# Interface variants of a minibinder against leucyl/phenylalanyl-tRNA--protein transferase

A tryptophan on an accessible β-strand marks this site on the leucyl/phenylalanyl-tRNA--protein transferase of *Allorhizobium ampelinum*, offering its ring for packing and its backbone for strand pairing. The variants compared here derive from a 94-residue minibinder, each built on the best design so far, termed the current lead. All structures and binding outcomes are computational predictions, and none comes from an assay.

Target sequence: MGRRSSKDRSITPDILLRAYSIGLFPMAESSDDPELFWVEPDLRGIIPLDSFHYSKSLAKIIRQKPFDIRFDTAFAAVLDKCAEPAPDRPSTWINQTIRDLYTALFQMGHAHSVEAFEGDELVGGLYGVSLGAAFFGESMFSRRSNASKICLVHLVERLRAQGFVLLDTQFTTEHLKTFGAIDVAKDEYSKMLEEAVTMANVPFLLPEEISP

Starting binder: MDSITLRDPERGLTVRVERQSRRLPGRSGGENPVLAAIDLDHEGQKFTVVKYSSDPDPEPLSDEELRALAERILEEDGPRIDDPDFLDKLDRGF

Predicted complex (target, then binder):
């Protein structure tokens, strides 16, 4: 019999969290590919919470409160928006398997979203994974000027307030570097990650946001 | 050598690392060069790991680097992802 073996079991949310704990994150080659692979980058992107910063012009816009910012009220919609093709990105690494895994993590309290609303319209957002005192920023979208940037500012404020110590971005971009994102070598990142994920789980929501 | 396989039979772990010279999609669009493909097997449960490069035109991994990567995964990363108690240890603040 010359057939090669296939995967014998589904990837579980528990396996996904274990992968995050050792610095791996999932991708698919396209949204249509049902298979996933794990990525280890040579340089890891982080945003140091102590050196996070943004421009005076963005600070002015934030004080004008252009959006209603909510947490964990529209996770599925944020995930869907992040998975949509865009003119500058005709395909995405987010397939259905990855969407199902993140939805399960949300139900377990290990994934979260920050949402920007204009009235009842979701106009920007981001989502990520939490484990211990680490937060892994996964993806964001914007349908209004500054919506995802403002979500990022609110994310960092929330992470600092709750006691998180690591904000991971997998990679840096020039955009994220304007907020203080840096590249970290594997050995240094592994030490930061181990420290953060072995701490007690830090709650993302404030007590008044948790529904009884 | 283009690949290396290491085993830890006491833990039921096998790691195969293969040098790569292809590109895969990046998270922010575009493509990343792939330095290595890694097949981690624990008792029939398989993980495919790829090592992405941030350098758009990287040097291929040397034979020494390929072996070091396989050894690290077998001795460090594999045992951690396979530890059934690891997530419970992370929840000690509950």
């Amino acid at each position: 019999m010359g057939r090669r073996s296939s995967k014998d079991r589904s990837i579980t949310p528990d396996i996904l969290l274990r992968a995050y704990s050792i610095g791996l994150f999932p991708m698919a080659e396209s949204s249509d590919d049902p298979e996933l692979f794990w990525v280890e980058p040579d340089l890891r992107g982080i945003i140091p919470l102590d050196s996070f910063h943004y421009s005076k012009s963005l600070a002015k816009i934030i004080r004008q409160k252009p959006f209603d910012i909510r947490f964990d009220t529209a996770f599925a919609a944020v995930l869907d928006k992040c998975a949509e093709p865009a003119p500058d990105r005709p395909s995405t690494w987010i397939n259905q398997t990855i969407r199902d895994l993140y939805t399960a993590l949300f139900q377990m309290g290990h994934a979260h979203s920050v949402e920007a609303f204009e009235g009842d319209e979701l106009v920007g957002g981001l989502y990520g994974v939490s484990l211990g005192a680490a937060f892994f920023g996964e993806s964001m979208f914007s349908r209004r000027s500054n919506a995802s940037k403002i979500c990022l500012v609110h994310l960092v404020e929330r992470l600092r307030a709750q006691g998180f110590v690591l904000l991971d971005t997998q990679f840096t971009t020039e955009h994220l570097k304007t907020f203080g994102a840096i590249d970290v070598a594997k050995d240094e990142y592994s030490k930061m990650l181990e420290e953060a994920v072995t701490m007690a789980n830090v709650p993302f929501l404030l007590p008044e946001e948790i529904s009884p | 050598m283009d690949s290396i396989t290491l085993r830890d039979p006491e833990r039921g772990l096998t790691v195969r690392v293969e040098r790569q010279s292809r590109r895969l999609p990046g998270r922010s669009g575009g493509e990343n060069p792939v330095l290595a493909a890694i097949d981690l097997d624990h008792e029939g449960q398989k993980f495919t790991v790829v090592k992405y490069s941030s350098d758009p035109d990287p040097e291929p991994l040397s034979d020494e680097e390929l072996r070091a990567l396989a050894e690290r995964i077998l001795e460090e990363d594999g045992p951690r992802i396979d530890d059934p108690d690891f997530l419970d240890k992370l929840d000690r603040g509950f």

In the starting model, binder strand 6 pairs with target W38, E40 and D42. Binder R27 reaches from a loop toward target E138, while the binder's helices lie against target I22 and its surroundings. All mutations are in the binder.

## 1. S54D and D77L

The mutant carrying S54D and D77L is flagged for lower predicted affinity. Binder S54 hydrogen-bonds to target D42, whereas aspartate loses that bonding and brings like charges together. Binder L77 keeps the contact with target I22, so repulsion at position 54 is the likelier cause, although neither mutation is isolated. The starting design remains the current lead.

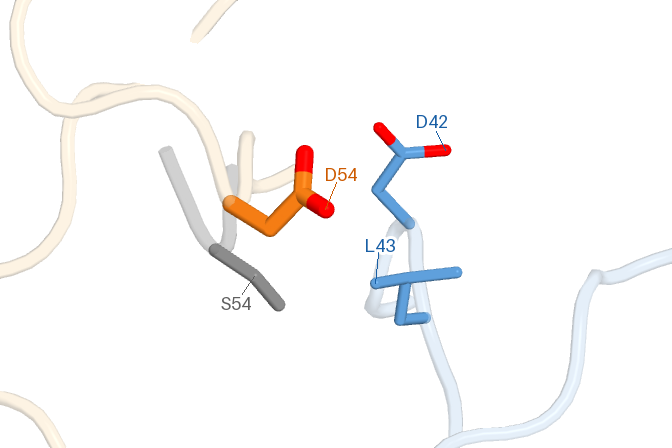
S54D beside target D42 and L43, with the old side chain gray, the new one orange and target residues blue. Throughout, dashed lines are the polar contacts of just the one model drawn; the text follows the consensus of the predictions, so the two can differ.

## 2. G26D and F47M

Should G26D and F47M be adopted, the target is expected to be held more tightly. Binder D26 rests against target F171, where glycine only grazed target M27 and W93. Binder M47 keeps the contact with target W38 but gives up I15, and binder R22 gains a salt bridge to target E29. The added contacts may outweigh the losses, and both mutations are carried forward.

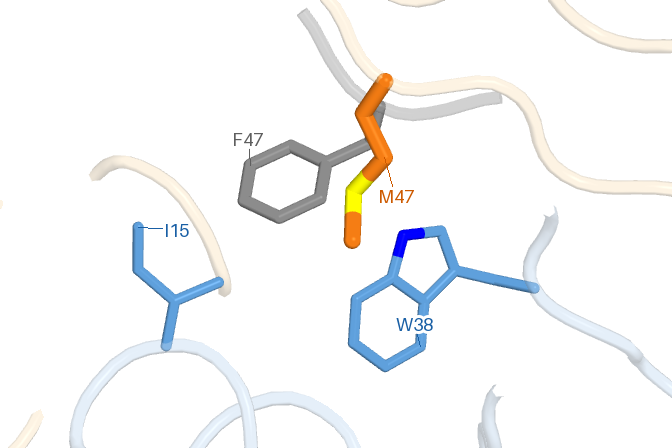
F47M with target I15 and W38.

## 3. S54V and L90S

Relative to the current lead, the mutant with S54V and L90S is predicted to bind far worse. Valine lacks the hydroxyl that binder S54 offers target D42, and serine replaces a leucine only lightly touching the target. No reliable complex emerges, so the cause cannot be read from contacts. Both mutations are discarded.

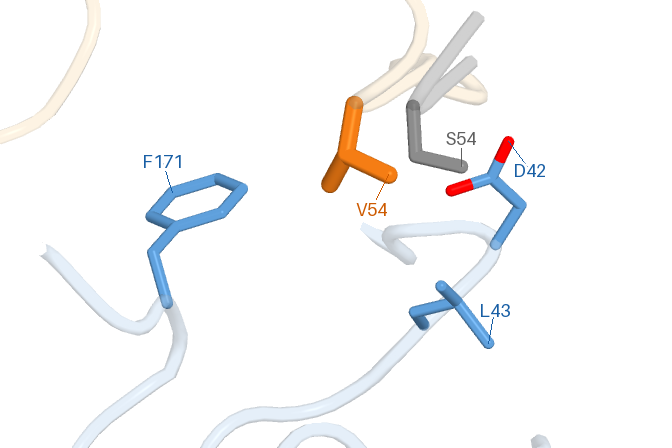
S54V with target D42, L43 and F171.

## 4. Y52N and R72K

In the presence of Y52N and R72K, modelled binding appears greatly diminished. Binder Y52 lies against target F37, V39 and F171, whereas the small, polar asparagine meets only P41 and loses the backbone pairing with E40. Binder K72 forms its salt bridge with target D187 instead of E40. Uncovering the hydrophobic patch plausibly contributes, and the current lead stands.

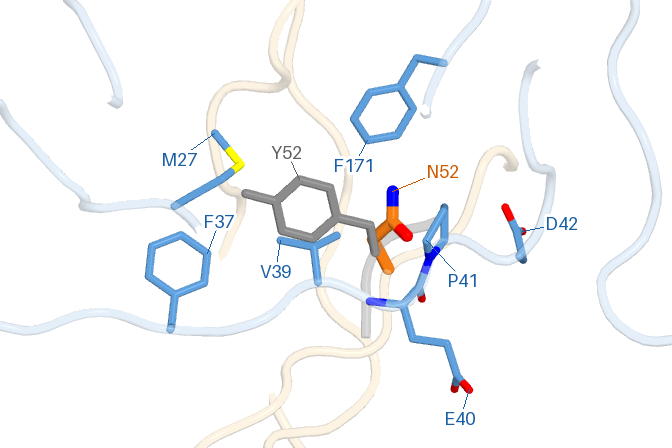
Y52N with target F37, V39, E40, P41 and F171.

## 5. Q45I and V50A

Q45I with V50A likely favors complex formation, according to the prediction. Binder I45 settles against target I15, which glutamine scarcely reached, matching one aliphatic side chain with another. Binder A50 gives up contact with target V39 but preserves the backbone pairing with W38 and E40. Binder helix 2 also gains contacts, so the credit cannot be apportioned. Both mutations enter the current lead.

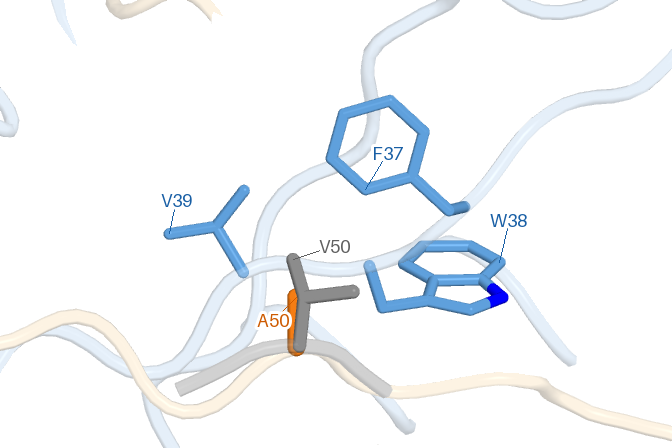
V50A with target F37, W38 and V39.

## 6. M47P and T48M

For M47P with T48M, predicted affinity falls sharply. Proline retains little of binder M47's packing against target W38, although binder M48 keeps its backbone pairing and reaches target F37. The binder shifts, drawing its R27 away from target Q170 and F171. Proline, with its constrained backbone, probably suits this strand poorly. Neither mutation is kept.

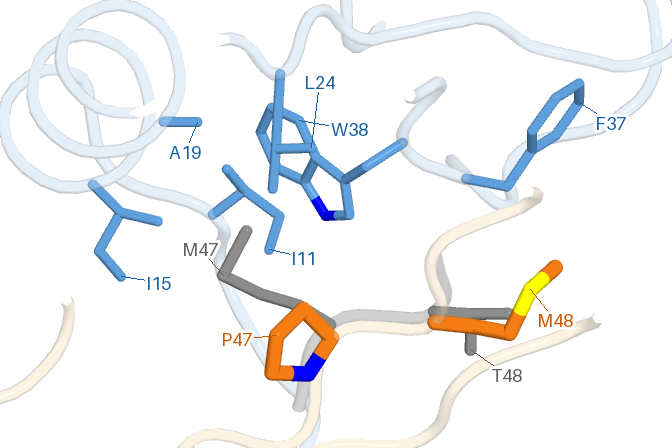
M47P and T48M with target I11, I15, F37 and W38.

## 7. R27W and G44D

Should R27W and G44D be adopted, the target is predicted to be held far more weakly. Binder R27 lies among target F25, M27, W93 and F171, forms a salt bridge with E138, and hydrogen-bonds to Q170 and the P26 backbone. Tryptophan cannot reproduce that charged network, while binder G44 had only marginal contacts to lose. This points to the arginine, but the mutant has no dependable pose to confirm it and is set aside.

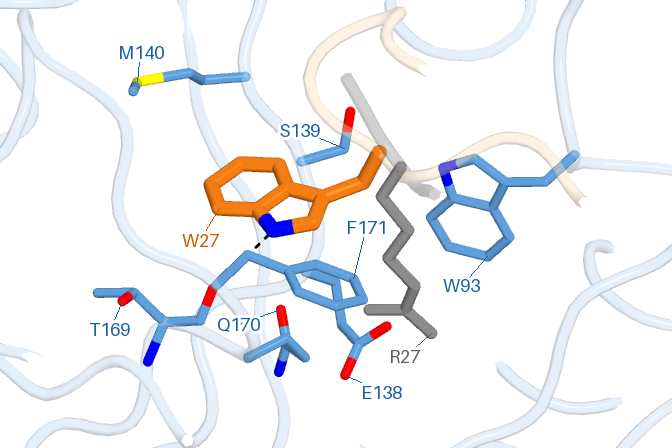
R27W with target W93, E138, Q170 and F171.

## 8. M47P and T48L

Compared with the current lead, the mutant combining M47P and T48L is computed to bind much worse. Here binder P47 does contact target I11 and W38, and binder L48 meets the target's N-terminal segment. Along the same strand, however, binder I45, A50 and K51 lose target I15, F37 and E40, respectively. Proline is the shared suspect in this mutant and mutant 6, though position 48 changes in both. The pair is dropped.

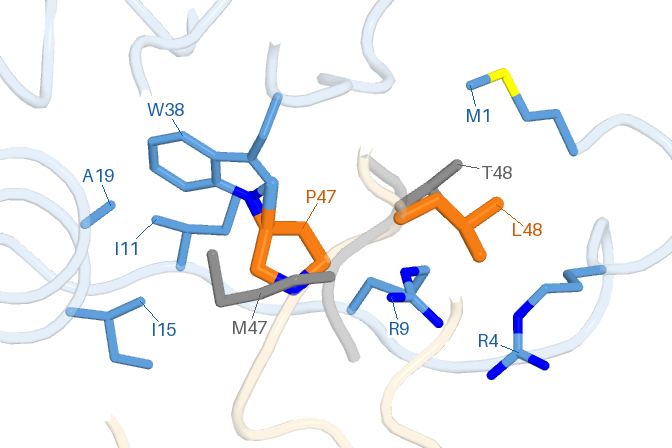
M47P and T48L with target M1, R4, R9, I11 and W38.

## 9. R27V and S54Y

With R27V and S54Y present, predicted binding appears severely reduced. Valine has neither the reach nor the charge to engage target E138, and tyrosine may be too bulky for serine's place beside target D42. These remain inferences, because the binder cannot be placed with confidence. The current lead is unchanged.

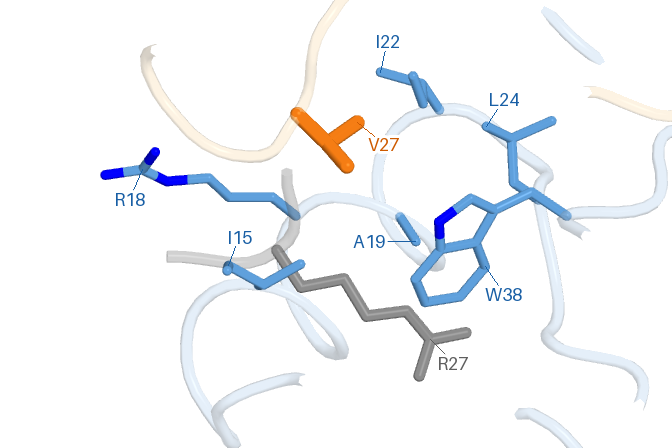
R27V, with the old binder laid onto the new pose, near target I15, R18, I22 and W38.

## 10. Y52R and P79E

Y52R with P79E is predicted to disfavor complex formation strongly. Binder R52 maintains backbone pairing and contact with target V39 but loses the aromatic partners F37 and F171. Binder position 79 has no persistent target contact before or after, which suggests that a charged chain is a poor substitute for the ring at position 52. Neither mutation is retained.

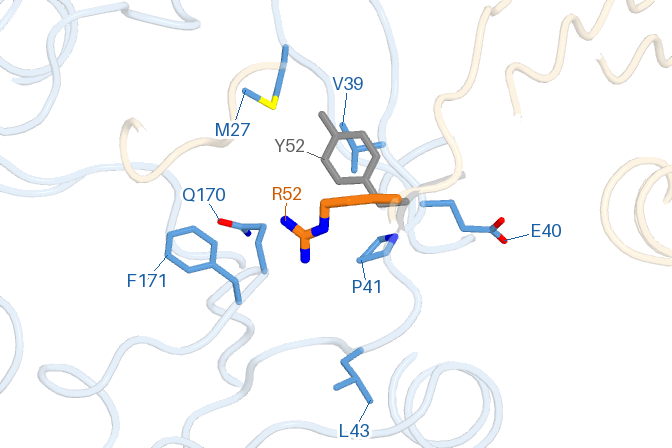
Y52R with target V39, E40, P41 and F171.

## 11. D82F and D91R

The mutant with D82F and D91R registers higher predicted affinity. Both aspartates made only glancing contact with the target. Binder F82 now packs against target I15, while binder R91 lies along target T198 and hydrogen-bonds to N201 and the backbone of V197 and M199. Added hydrophobic burial and arginine's long reach toward backbone carbonyls may both help. This mutant becomes the current lead.

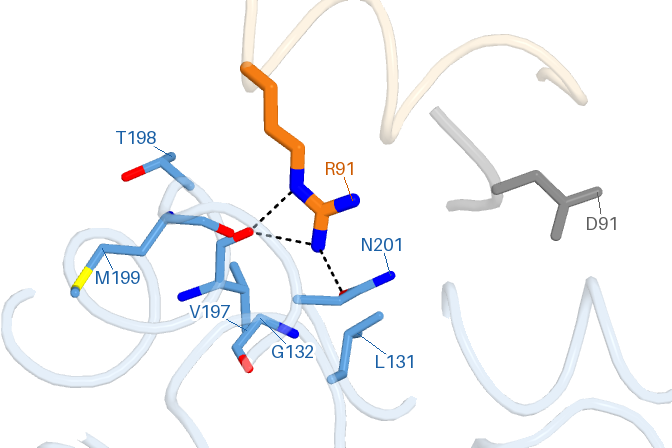
D91R, with the old binder laid onto the new pose, beside target V197, T198, M199 and N201.

## 12. N32H and E43D

Were N32H and E43D adopted, the target would be expected to be held about as tightly. Binder H32 makes fuller contact with target F171, but binder R27 loses its own contact there, and binder D43 no longer hydrogen-bonds through its backbone to target R9. Gains and losses may cancel, and the current lead is kept.

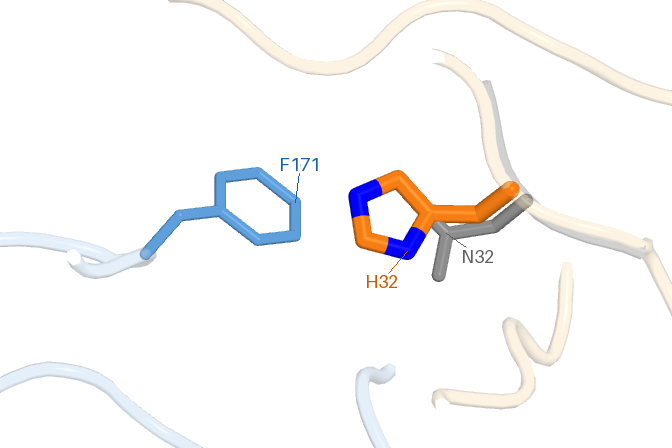
N32H with target F171.

## 13. A50V and Y52L

Relative to the current lead, the mutant with A50V and Y52L is predicted to bind worse. Restoring binder V50 adds packing against target F37 and V39, while binder L52 keeps target V39 and F171 but loses F37. Binder R22 and L24 also part from target E29. The valine apparently does not make up for the missing ring, and may itself be unfavorable. Neither mutation is adopted.

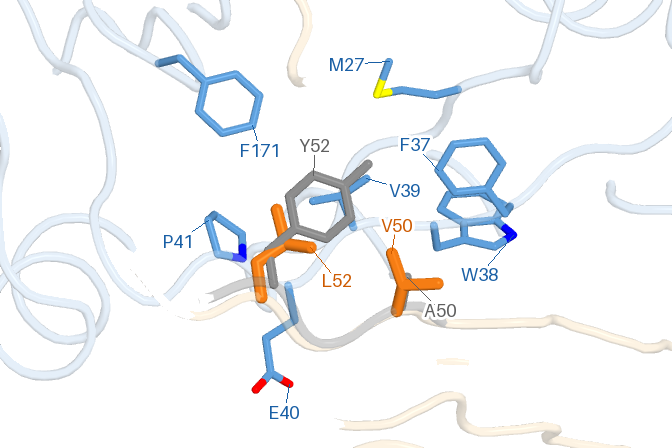
A50V and Y52L with target F37, W38, V39 and F171.

## 14. Y52V and R72K

In the presence of Y52V and R72K, computed binding appears diminished. Binder V52 touches target V39 and P41 but neither F37 nor F171, and binder K72 loses the salt bridge to target E40 while remaining near the like-charged K186. The decline is milder than in mutant 4, perhaps because valine is hydrophobic, although the backgrounds differ. The current lead stays.

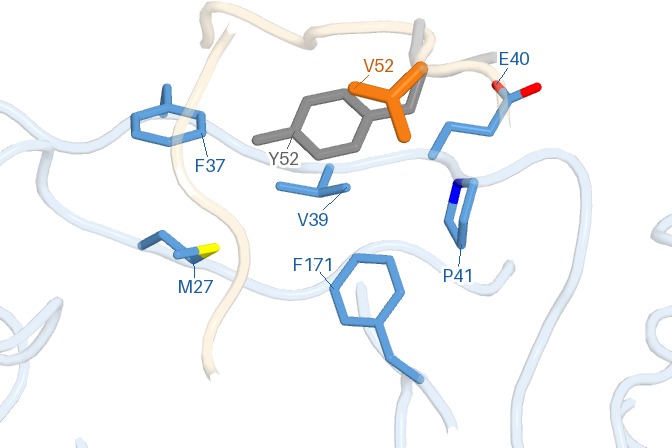
Y52V with target F37, V39, P41 and F171.

## 15. Y52L and I81V

Y52L with I81V likely disfavors complex formation in the model. Binder V81 preserves isoleucine's contacts with target R18 and I22, whereas binder L52 again loses target F37. The recurrence supports a preference for an aromatic ring at position 52, and the pair is not carried forward.

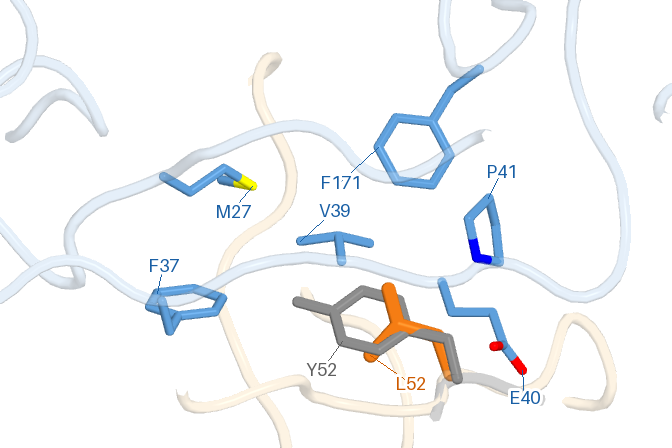
Y52L with target F37, V39 and F171.

## The best design and what the target favors

Mutant 11 is the best design overall and is predicted to bind far better than the start, with a confidently modelled interface. It carries G26D, Q45I, F47M, V50A, D82F and D91R.

Final sequence: MDSITLRDPERGLTVRVERQSRRLPDRSGGENPVLAAIDLDHEGIKMTVAKYSSDPDPEPLSDEELRALAERILEEDGPRIFDPDFLDKLRRGF

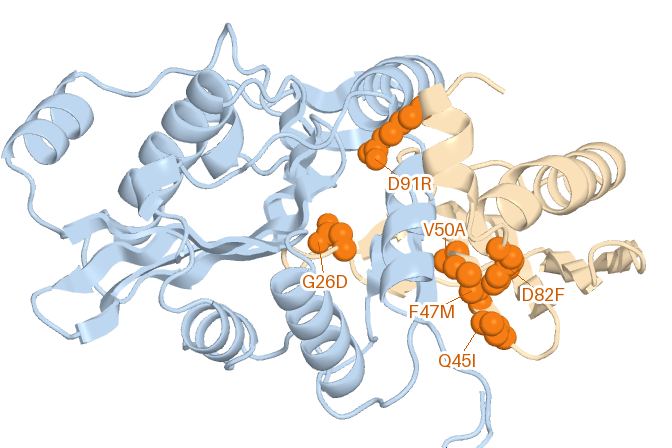
The final complex, with the target pale blue, the binder pale orange and side chains that differ from the start as orange spheres.

The predictions favor a binder strand that pairs with target W38 and E40 through positions 48 and 50. Around it, they favor arginine at binder position 27 for the aromatic pocket containing target E138, tyrosine at 52 across target F37, V39 and F171, and a small hydrogen-bonding residue at 54 beside target D42. Binder K51 and R72 complement target E40.

Because the mutations come in pairs, the favorable ones are supported jointly: D26 with M47, I45 with A50, and F82 with R91. Together they suggest hydrophobic side chains facing target I11, I15 and W38, and a long hydrogen-bond donor near target V197 to N201. With the same caveat, the predictions argue against proline at binder position 47, uncharged replacements at 27, acidic or bulkier residues at 54, and nonaromatic residues at 52, especially polar or charged ones.